# A two-helix minibinder against a death-on-curing protein

Our target was a death-on-curing protein from Paenibacillaceae, possibly a single domain of it.

Target sequence: MKIIYLTRKQIVQLHDYALSQDGGLDGIKEPGYLDLIAEKPYTTLFNEEQYPGLFLKAAIYMEGLATAHAFNDANKRTALFVMLTFMSINGYSIDADADDLFEVTILVATNRWNRTQLARWIEEHARLS

The site was mostly helical. On the target, Leu14, Tyr17, Phe81, Leu84, Thr85, Ser88 and Ile89 formed a largely nonpolar surface, bordered by a stretch carrying Asp95, Asp97, Asp99 and Asp100. The binder laid two helices across it.

Starting binder: SASRELRRATREFQENVRRARNAVDGSGDDEELDEALEEIFDDFVKDLSRFWDEAERRRRRRR

Co-folded model of the target and the binder:
């Protein structure tokens, strides 16, 4: 099955809703990094995919958005929403409660988890749907 | 029950995306698909926001 990636526009859309709930500053703080985050999951070097596999790609989106501060505000919530949306559009549901989702987001945002740990958690909680 | 609600929201999102893609199949009307996807994404993110708000509220109580 071909992986469906999220566009920059879709990532911004998810952020705009997250911001309205948090009441923070609007806008993109680092527009160049947002482009990098949107493109990173399908990066190739020497005709080889650098980040193979759905769960690693989901982790890349979430890690990038949670830690890089591409937006002025709501980066953590945006990171989670982008990961969940990416998994959903690719045929998976995440089996976790709200507290687990929040805590995973904080672990990633505070660099307590690396990308590999996050990808493993996503794989362990993913269910075909 | 939060996990069940997330599964329901996910299934609804997936079905709506599938319907939107099928509705423009063969027409090449990418603008119409983009508009439909925008609304579908908005609906999904409202459901996701409830999960985040619940968890954040619990975290504030534990602090």
């Amino acid at each position: 099955m071909k992986i469906i990636y999220l566009t920059r526009k879709q990532i911004v859309q998810l952020h705009d809703y997250a911001l309205s709930q948090d009441g923070g500053l609007d806008g993109i703080k680092e527009p160049g990094y947002l482009d990098l985050i949107a493109e990173k999951p399908y990066t190739t070097l020497f005709n080889e995919e650098q980040y193979p596999g759905l769960f690693l790609k989901a982790a890349i989106y979430m890690e990038g958005l949670a830690t890089a501060h591409a937006f002025n505000d709501a980066n953590k919530r945006t990171a989670l929403f982008v990961m969940l949306t990416f998994m959903s559009i690719n045929g998976y549901s995440i089996d976790a409660d709200a507290d687990d989702l929040f805590e995973v987001t904080i672990l990633v945002a505070t660099n307590r988890w690396n990308r590999t740990q996050l990808a493993r958690w996503i794989e362990e909680h993913a269910r075909l749907s | 029950s939060a996990s069940r609600e997330l599964r329901r929201a996910t299934r609804e999102f997936q079905e709506n995306v599938r319907r939107a893609r099928n509705a423009v199949d063969g027409s090449g009307d990418d603008e119409e698909l983009d508009e439909a996807l925008e609304e579908i994404f908005d609906d999904f993110v409202k459901d996701l926001s409830r999960f985040w708000d619940e968890a954040e509220r619990r975290r504030r109580r534990r602090r």

All structures and binding effects here are model predictions, and experiments might tell a different story. At each step, a script made several changes to the best design so far, and the variant was compared with that design.

## The second helix and its neighbors

We began with valine 45 to phenylalanine, leucine 48 to phenylalanine and glutamate 56 to methionine. Predicted affinity was essentially unchanged, so the starting design stayed. The binder shifted: its Phe45 left the target's Leu14 and reached Ala18, Gln21 and Arg77, while its Phe48 reached Leu80, Ala98 and Leu101. This new packing may have offset the lost salt bridge from position 56 to the target's Arg77.

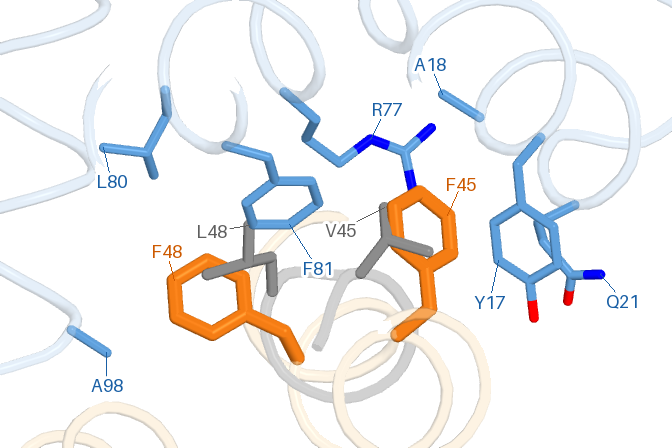
Valine 45 and leucine 48 to phenylalanine near the target's Tyr17 and Phe81, with the old binder laid onto the new pose, old side chains gray, new ones orange and target residues blue. In every panel, a dashed line is a polar contact in that particular model; some don't hold up in repeat predictions, and the text doesn't count them.

Step two combined glutamine 14 to asparagine, glutamate 38 to aspartate, valine 45 to isoleucine and glutamate 54 to glutamine. This was computed to be strongly unfavorable, and the binder could not be placed reliably. Its Gln14 had hydrogen-bonded to the target's Ser88 backbone and Ser129. Asparagine, one carbon shorter, might not reach both.

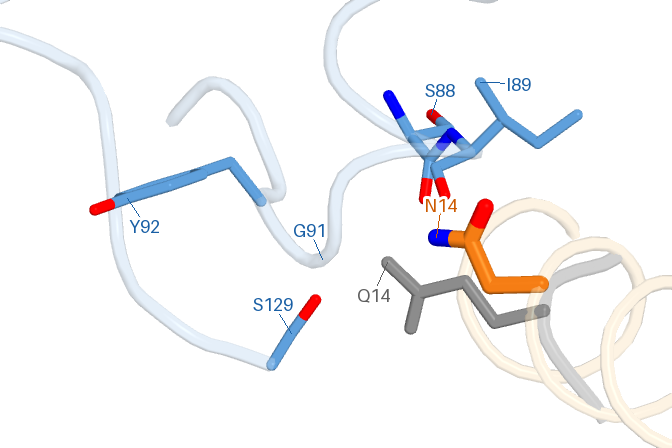
Glutamine 14 to asparagine, laid onto the earlier pose near the target's Ser88 and Ser129.

Next came alanine 2 to tyrosine, arginine 7 to tyrosine and glutamine 14 to isoleucine. Predicted affinity was much lower. The binder's Ile14 still touched the target's Ser88 and Ser129, but its side chain could not hydrogen-bond. The target's Asp95 also lost both its partners, the binder's Arg7 and Ser3. Nonpolar contact seemed a poor trade for these polar bonds.

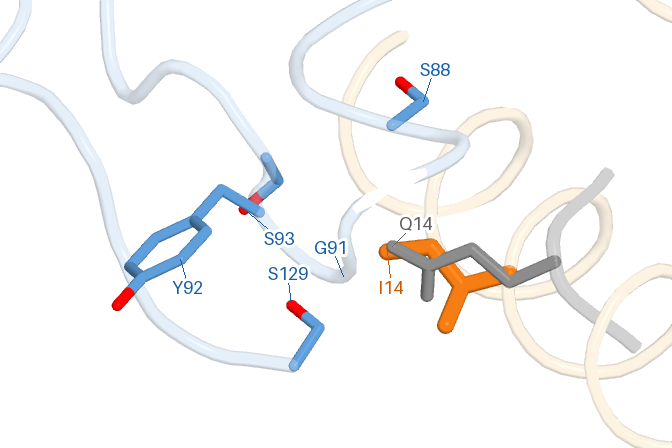
Glutamine 14 to isoleucine beside the target's Ser88, Gly91 and Ser129.

Step four made phenylalanine 41 to threonine, leucine 48 to glutamine, alanine 55 to methionine and arginine 62 to valine. These were predicted to diminish binding greatly. The binder's Phe41 had covered the target's Leu6, Gln10, Leu14 and Thr85; in the shifted pose, the small threonine met only Tyr17. Position 48 lost the target's Leu84, and position 62 its salt bridge to Asp99. Thinner nonpolar packing probably contributed.

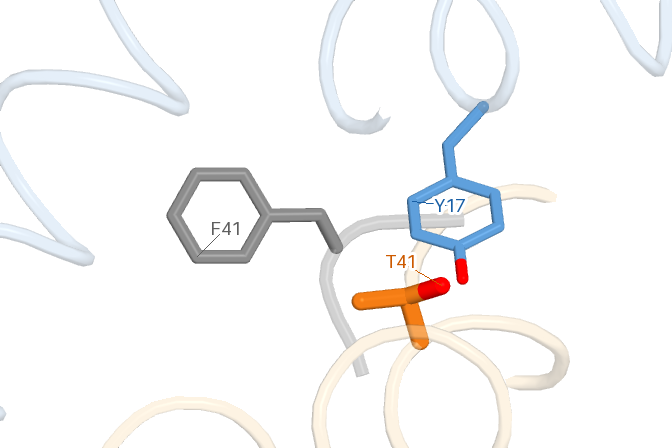
Phenylalanine 41 to threonine near the target's Tyr17, with the old binder laid onto the new pose.

We then saw valine 45 to methionine, lysine 46 to tryptophan, leucine 48 to methionine and serine 49 to tyrosine. The set was computed to be highly unfavorable, leaving the binder's placement uncertain. Three of these positions had rested against the target's Tyr17, so enlarging them together may have crowded that ring.

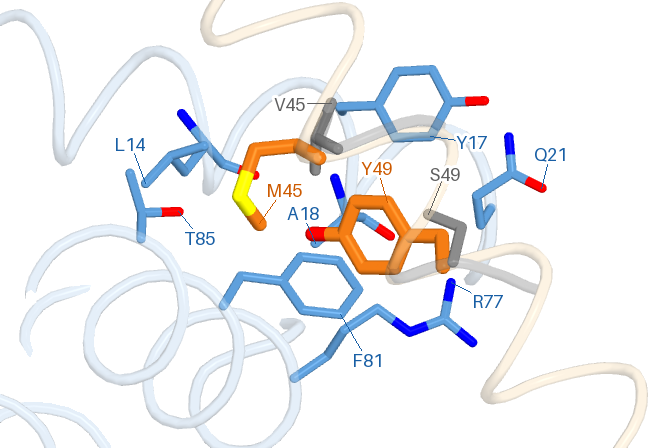
Valine 45 to methionine and serine 49 to tyrosine, laid onto the earlier pose near the target's Tyr17 and Phe81.

## Around the target's Ser88 and Ile89

Step six brought phenylalanine 13 to glutamine, glutamine 14 to methionine, lysine 46 to tyrosine and arginine 62 to glutamate. Predicted affinity was far lower, and no dependable pose emerged. The binder's Phe13 had covered the target's Thr85, Ser88 and Ile89, a patch probably less suited to an amide. The binder's Glu62 would also put a negative charge where arginine had paired with the target's Asp99.

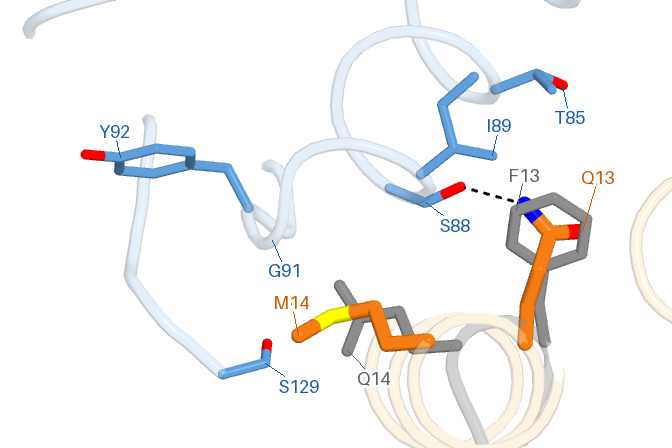
Glutamine 14 to methionine and phenylalanine 13 to glutamine near the target's Thr85, Ser88 and Ile89.

Glutamine 14 to methionine returned, now with valine 17 to leucine, leucine 48 to serine and arginine 58 to valine. The combination was predicted to diminish binding sharply, again without a trustworthy pose. Methionine lacks glutamine's hydrogen-bonding amide, and serine could hardly replace leucine against the target's Phe81 and Leu84. Either loss might have mattered.

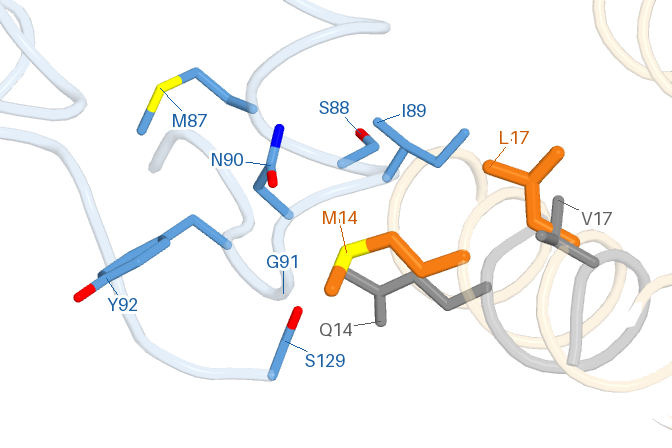
Glutamine 14 to methionine and valine 17 to leucine, laid onto the earlier pose near the target's Ser88 and Ile89.

With valine 17 to alanine, leucine 48 to methionine and arginine 62 to leucine, predicted affinity was much lower. There was no reliable complex to inspect. Alanine offered less surface to the target's Ile89, methionine was more flexible than the leucine beside the target's Phe81, and position 62 gave up its charge. Modest losses may have added up.

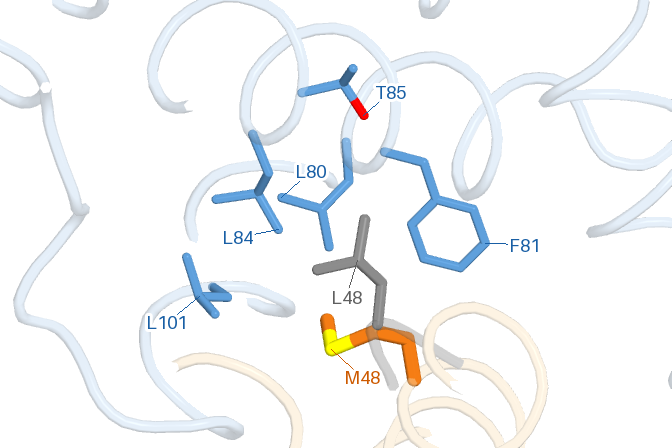
Leucine 48 to methionine near the target's Phe81 and Leu84.

## The target's first helix and the central surface

Step nine introduced alanine 2 to glutamine, asparagine 16 to aspartate and phenylalanine 41 to isoleucine. This was computed to be favorable, and all three were carried forward. The binder's Ile41 kept the target's Gln10, Leu14 and Thr85, trading Leu6 for Gln13. Nearby, the binder's Arg21, Asp34 and Leu37 gained contacts with the target's Ile4, Gln10 and Ile89, although hydrogen bonds from the binder's Ser3 and Asp42 were lost.

Isoleucine, more compact than phenylalanine and less polar than threonine, may have let this end settle closer. The other two changed residues made little or no contact, but no variant separated their effects.

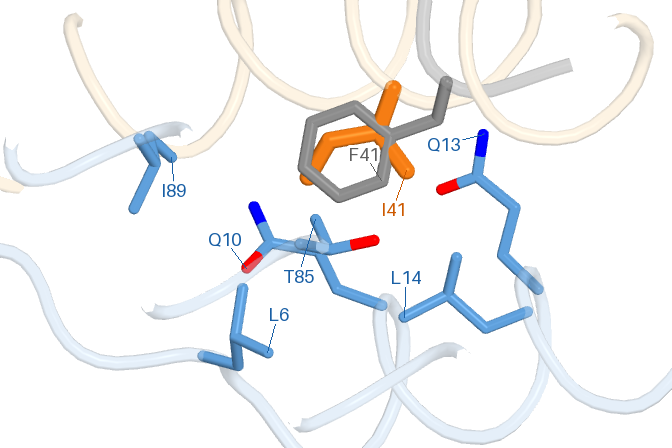
Phenylalanine 41 to isoleucine among the target's Gln10, Gln13, Leu14 and Thr85.

On this new background came glutamine 14 to alanine, phenylalanine 44 to tryptophan and leucine 48 to phenylalanine. They were predicted to diminish binding substantially. Position 14 lost its hydrogen bonds to the target's Ser88, Tyr92 and Ser129. The pose shifted, and position 44 moved from the target's Thr85 and Ser88 to Phe81 and Leu84. Since Phe48 had been tolerated in step one, the other changes, or two larger rings together, seemed likelier causes.

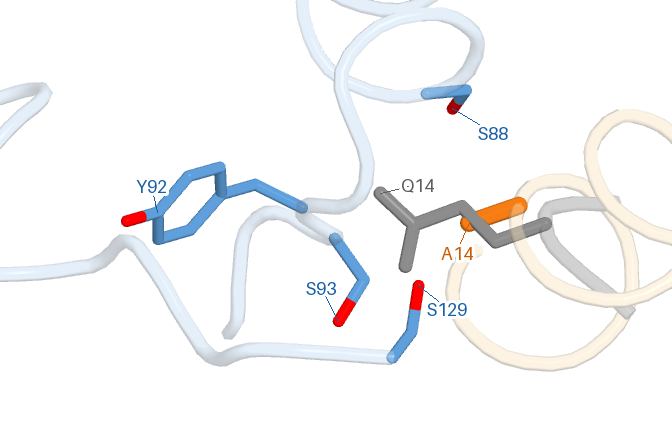
Glutamine 14 to alanine near the target's Ser88, Ser93 and Ser129, with the old binder laid onto the new pose.

Step eleven tried phenylalanine 13 to tryptophan, arginine 21 to tyrosine, glutamate 38 to threonine and aspartate 53 to glutamine. The result was computed to be very unfavorable, with the pose left in doubt. Tryptophan may have been too large beside the target's Ser88 and Ile89. The changes also removed the acids that had paired with the target's Lys9 and Arg77.

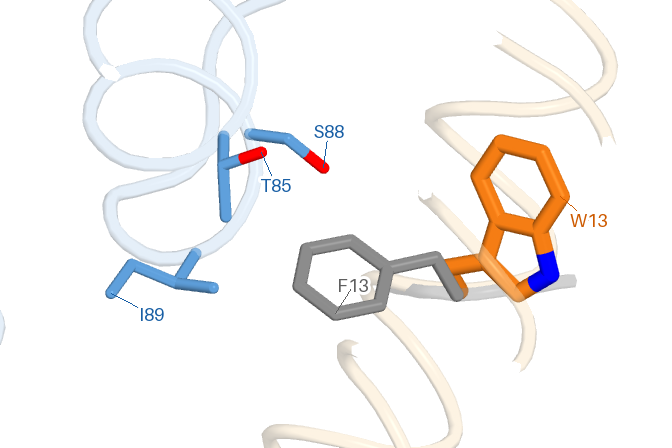
Phenylalanine 13 to tryptophan near the target's Thr85, Ser88 and Ile89.

For glutamine 2 to serine, aspartate 30 to leucine, lysine 46 to valine and glutamate 56 to alanine, predicted affinity was about level, and the changes were not kept. Salt bridges to the target's Lys2 and Arg77 disappeared, while the binder's Val46 still rested on the target's Tyr17. Those bridges apparently mattered little, or small gains elsewhere compensated.

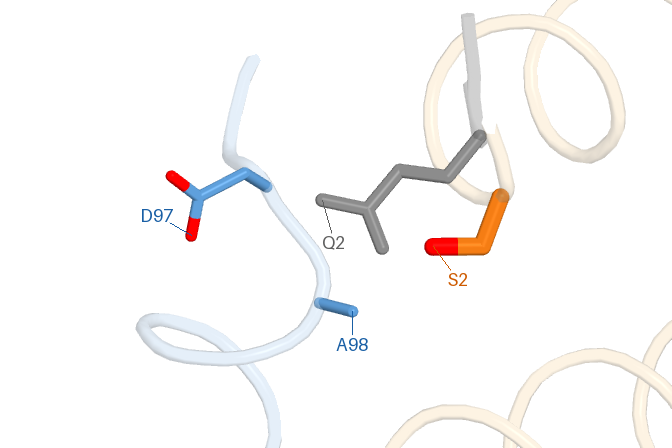
Glutamine 2 to serine near the target's Asp97 and Ala98.

Then came phenylalanine 13 to valine, valine 45 to phenylalanine, leucine 48 to phenylalanine and serine 49 to tyrosine. Predicted affinity was far lower, and the binder found no convincing position. Both new phenylalanines had been tolerated in step one, though on the earlier background. Suspicion therefore fell more on the lost ring at position 13, or on bulk at position 49, where serine had hydrogen-bonded to the target's Tyr17 backbone.

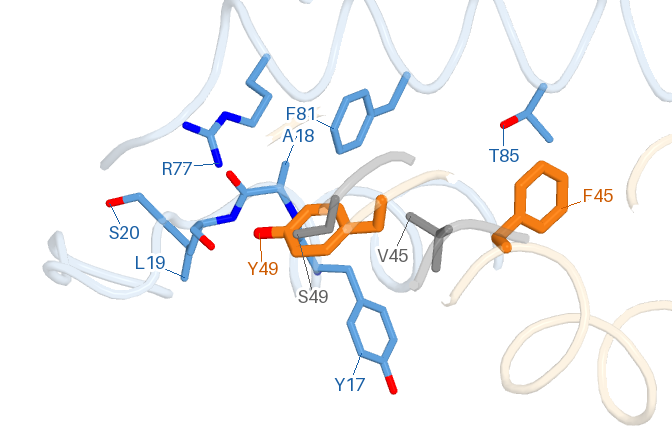
Valine 45 to phenylalanine and serine 49 to tyrosine, laid onto the earlier pose near the target's Tyr17 and Phe81.

## The edges of the interface

Step fourteen made arginine 21 to phenylalanine, aspartate 34 to glycine, leucine 37 to valine and arginine 63 to tyrosine. These were computed to be strongly unfavorable. The binder adopted a different pose, with its Phe21 against the target's Ile4 and Ile89. Positions 34 and 37 lost their hold on the target's Gln10 and Ile89, and glycine may also have loosened the second helix.

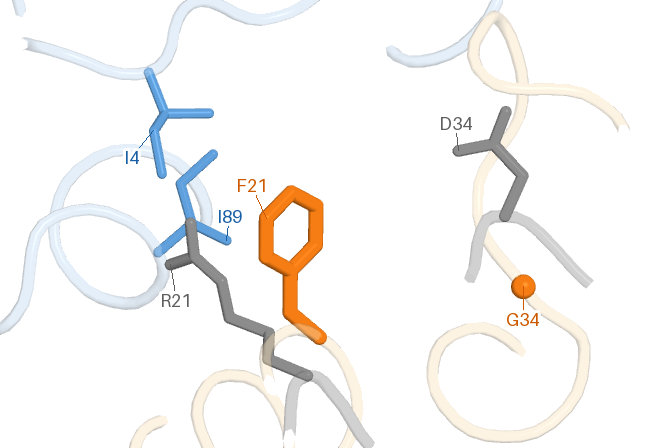
Arginine 21 to phenylalanine and aspartate 34 to glycine, with the target's Ile4 and Ile89 and the old binder laid onto the new pose.

Arginine 21 to methionine, asparagine 22 to aspartate, aspartate 42 to glycine and arginine 59 to histidine left predicted affinity much the same, so the best design so far stood. The binder's His59 kept contact with the target's Phe102 but lost the salt bridge to Asp99, and positions 21 and 42 only grazed the target. In the shifted pose, new hydrogen bonds from the binder's Gln2 and Ser3 to the target's Ala98 and Asp95 may have balanced this.

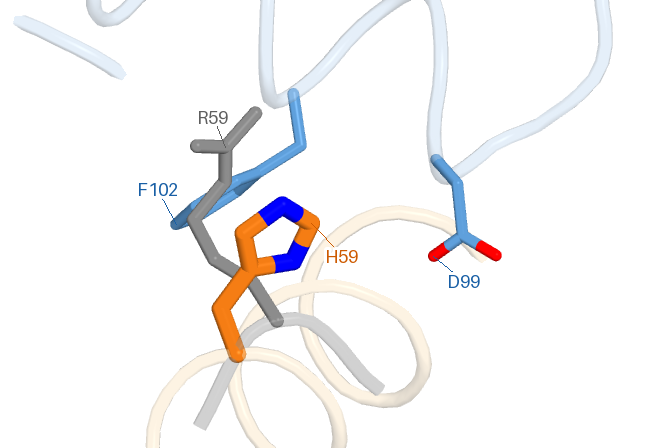
Arginine 59 to histidine near the target's Asp99 and Phe102, with the old binder laid onto the new pose.

Next, leucine 37 to glutamate, glutamate 38 to aspartate, leucine 48 to lysine and aspartate 53 to alanine were predicted to diminish binding severely. No reliable pose remained. The two leucines had touched the target's Ile89 and Phe81, and charges against such nonpolar residues would likely be costly to bury.

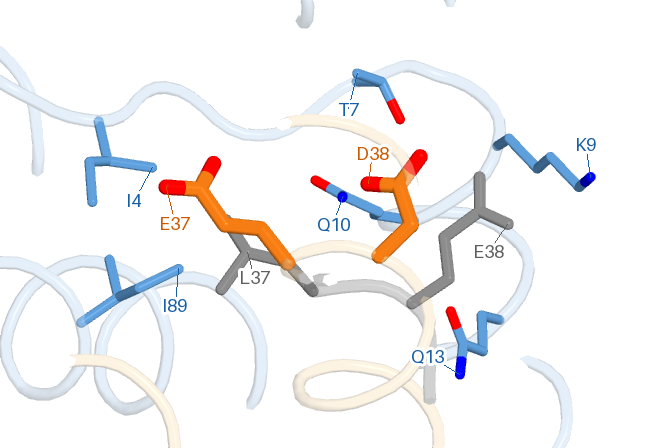
Glutamate 38 to aspartate and leucine 37 to glutamate, laid onto the earlier pose near the target's Lys9, Gln13 and Ile89.

## The target's acidic stretch and its surroundings

Step seventeen combined serine 3 to arginine, arginine 21 to methionine, aspartate 53 to arginine and alanine 55 to glycine. The set was predicted to boost binding, and all four were carried forward. The binder's Ser3 had lacked a steady partner, whereas Arg3 formed salt bridges with the target's Asp95 and Asp100, hydrogen-bonded to the Asp95 backbone and lay along Ala96 and Asp97.

Position 53 exchanged its salt bridge with the target's Arg77 for a hydrogen bond to Gln21, while the binder's Met21 and Gly55 made only light contact. A long, positive side chain reaching the acidic cluster was the most plausible explanation, though it was never tested alone.

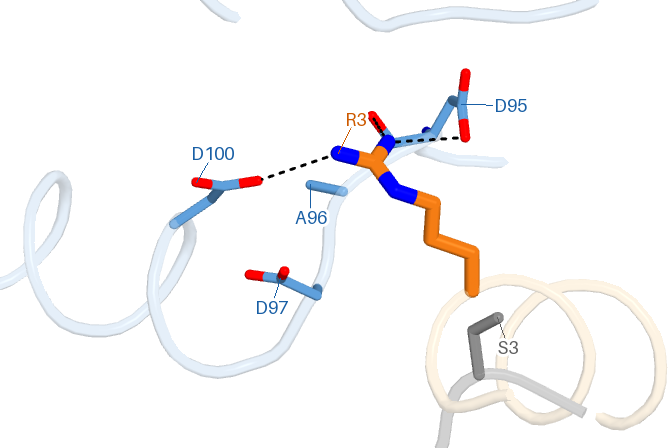
Serine 3 to arginine beside the target's Asp95, Ala96, Asp97 and Asp100.

That design then received glutamine 14 to isoleucine, valine 17 to arginine and arginine 59 to methionine. Predicted affinity was lower, and the changes were dropped. All three positions still touched the target, but position 14 lost its hydrogen bonds to the target's Ser88 and Ser129, and position 59 its polar bonds to Ala98 and Asp99. New contacts from the binder's Gln2 and Arg3 apparently did not compensate.

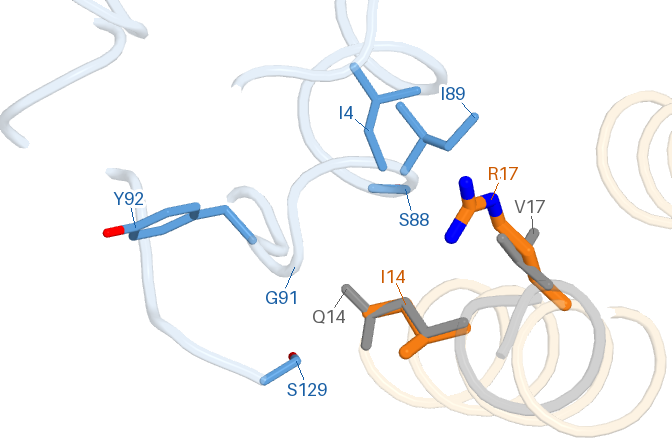
Glutamine 14 to isoleucine and valine 17 to arginine near the target's Ser88, Ile89 and Ser129.

## What this target wants

The best design overall came from step seventeen, with a predicted affinity far higher than the start and a confidently modelled interface. It carried the changes from steps nine and seventeen: Gln2, Arg3, Asp16, Met21, Ile41, Arg53 and Gly55.

Final binder: SQRRELRRATREFQEDVRRAMNAVDGSGDDEELDEALEEIIDDFVKDLSRFWREGERRRRRRR

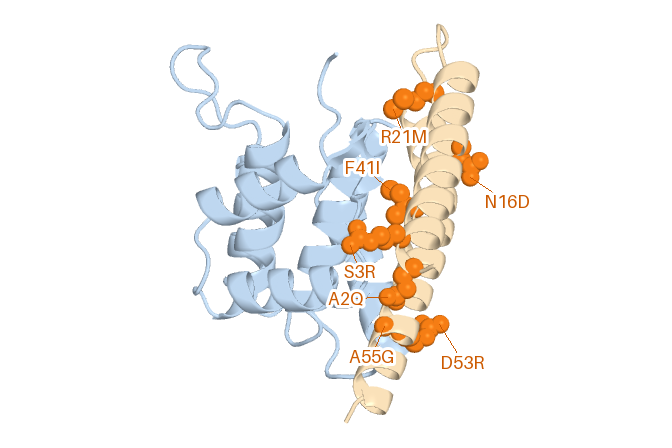
The whole final complex, with the target pale blue, the binder pale orange and side chains that differ from the start as orange spheres.

Because changes always came in groups, the lessons for single positions remained inferences. The predictions favored a nonpolar center on the binder: Phe13, Val17 and Phe44 over the target's Thr85, Ser88 and Ile89, a compact Ile41 against Leu14, and Val45 and Leu48 against Phe81. The binder's Trp52 lay among the target's Leu80, Phe81, Leu101 and Phe102, but was never varied.

Around that center, the predictions favored the binder's Gln14, hydrogen-bonded to the target's Ser88 and Ser129, and arginines at positions 3, 59 and 62 facing the target's aspartates. Position 56 was more forgiving, and its glutamate ended up near a like charge, the target's Asp22.

The predictions argued against replacing the binder's Phe13, Gln14 or Arg62, placing polar or charged side chains at position 48, and crowding the target's Tyr17 with a large ring at position 49.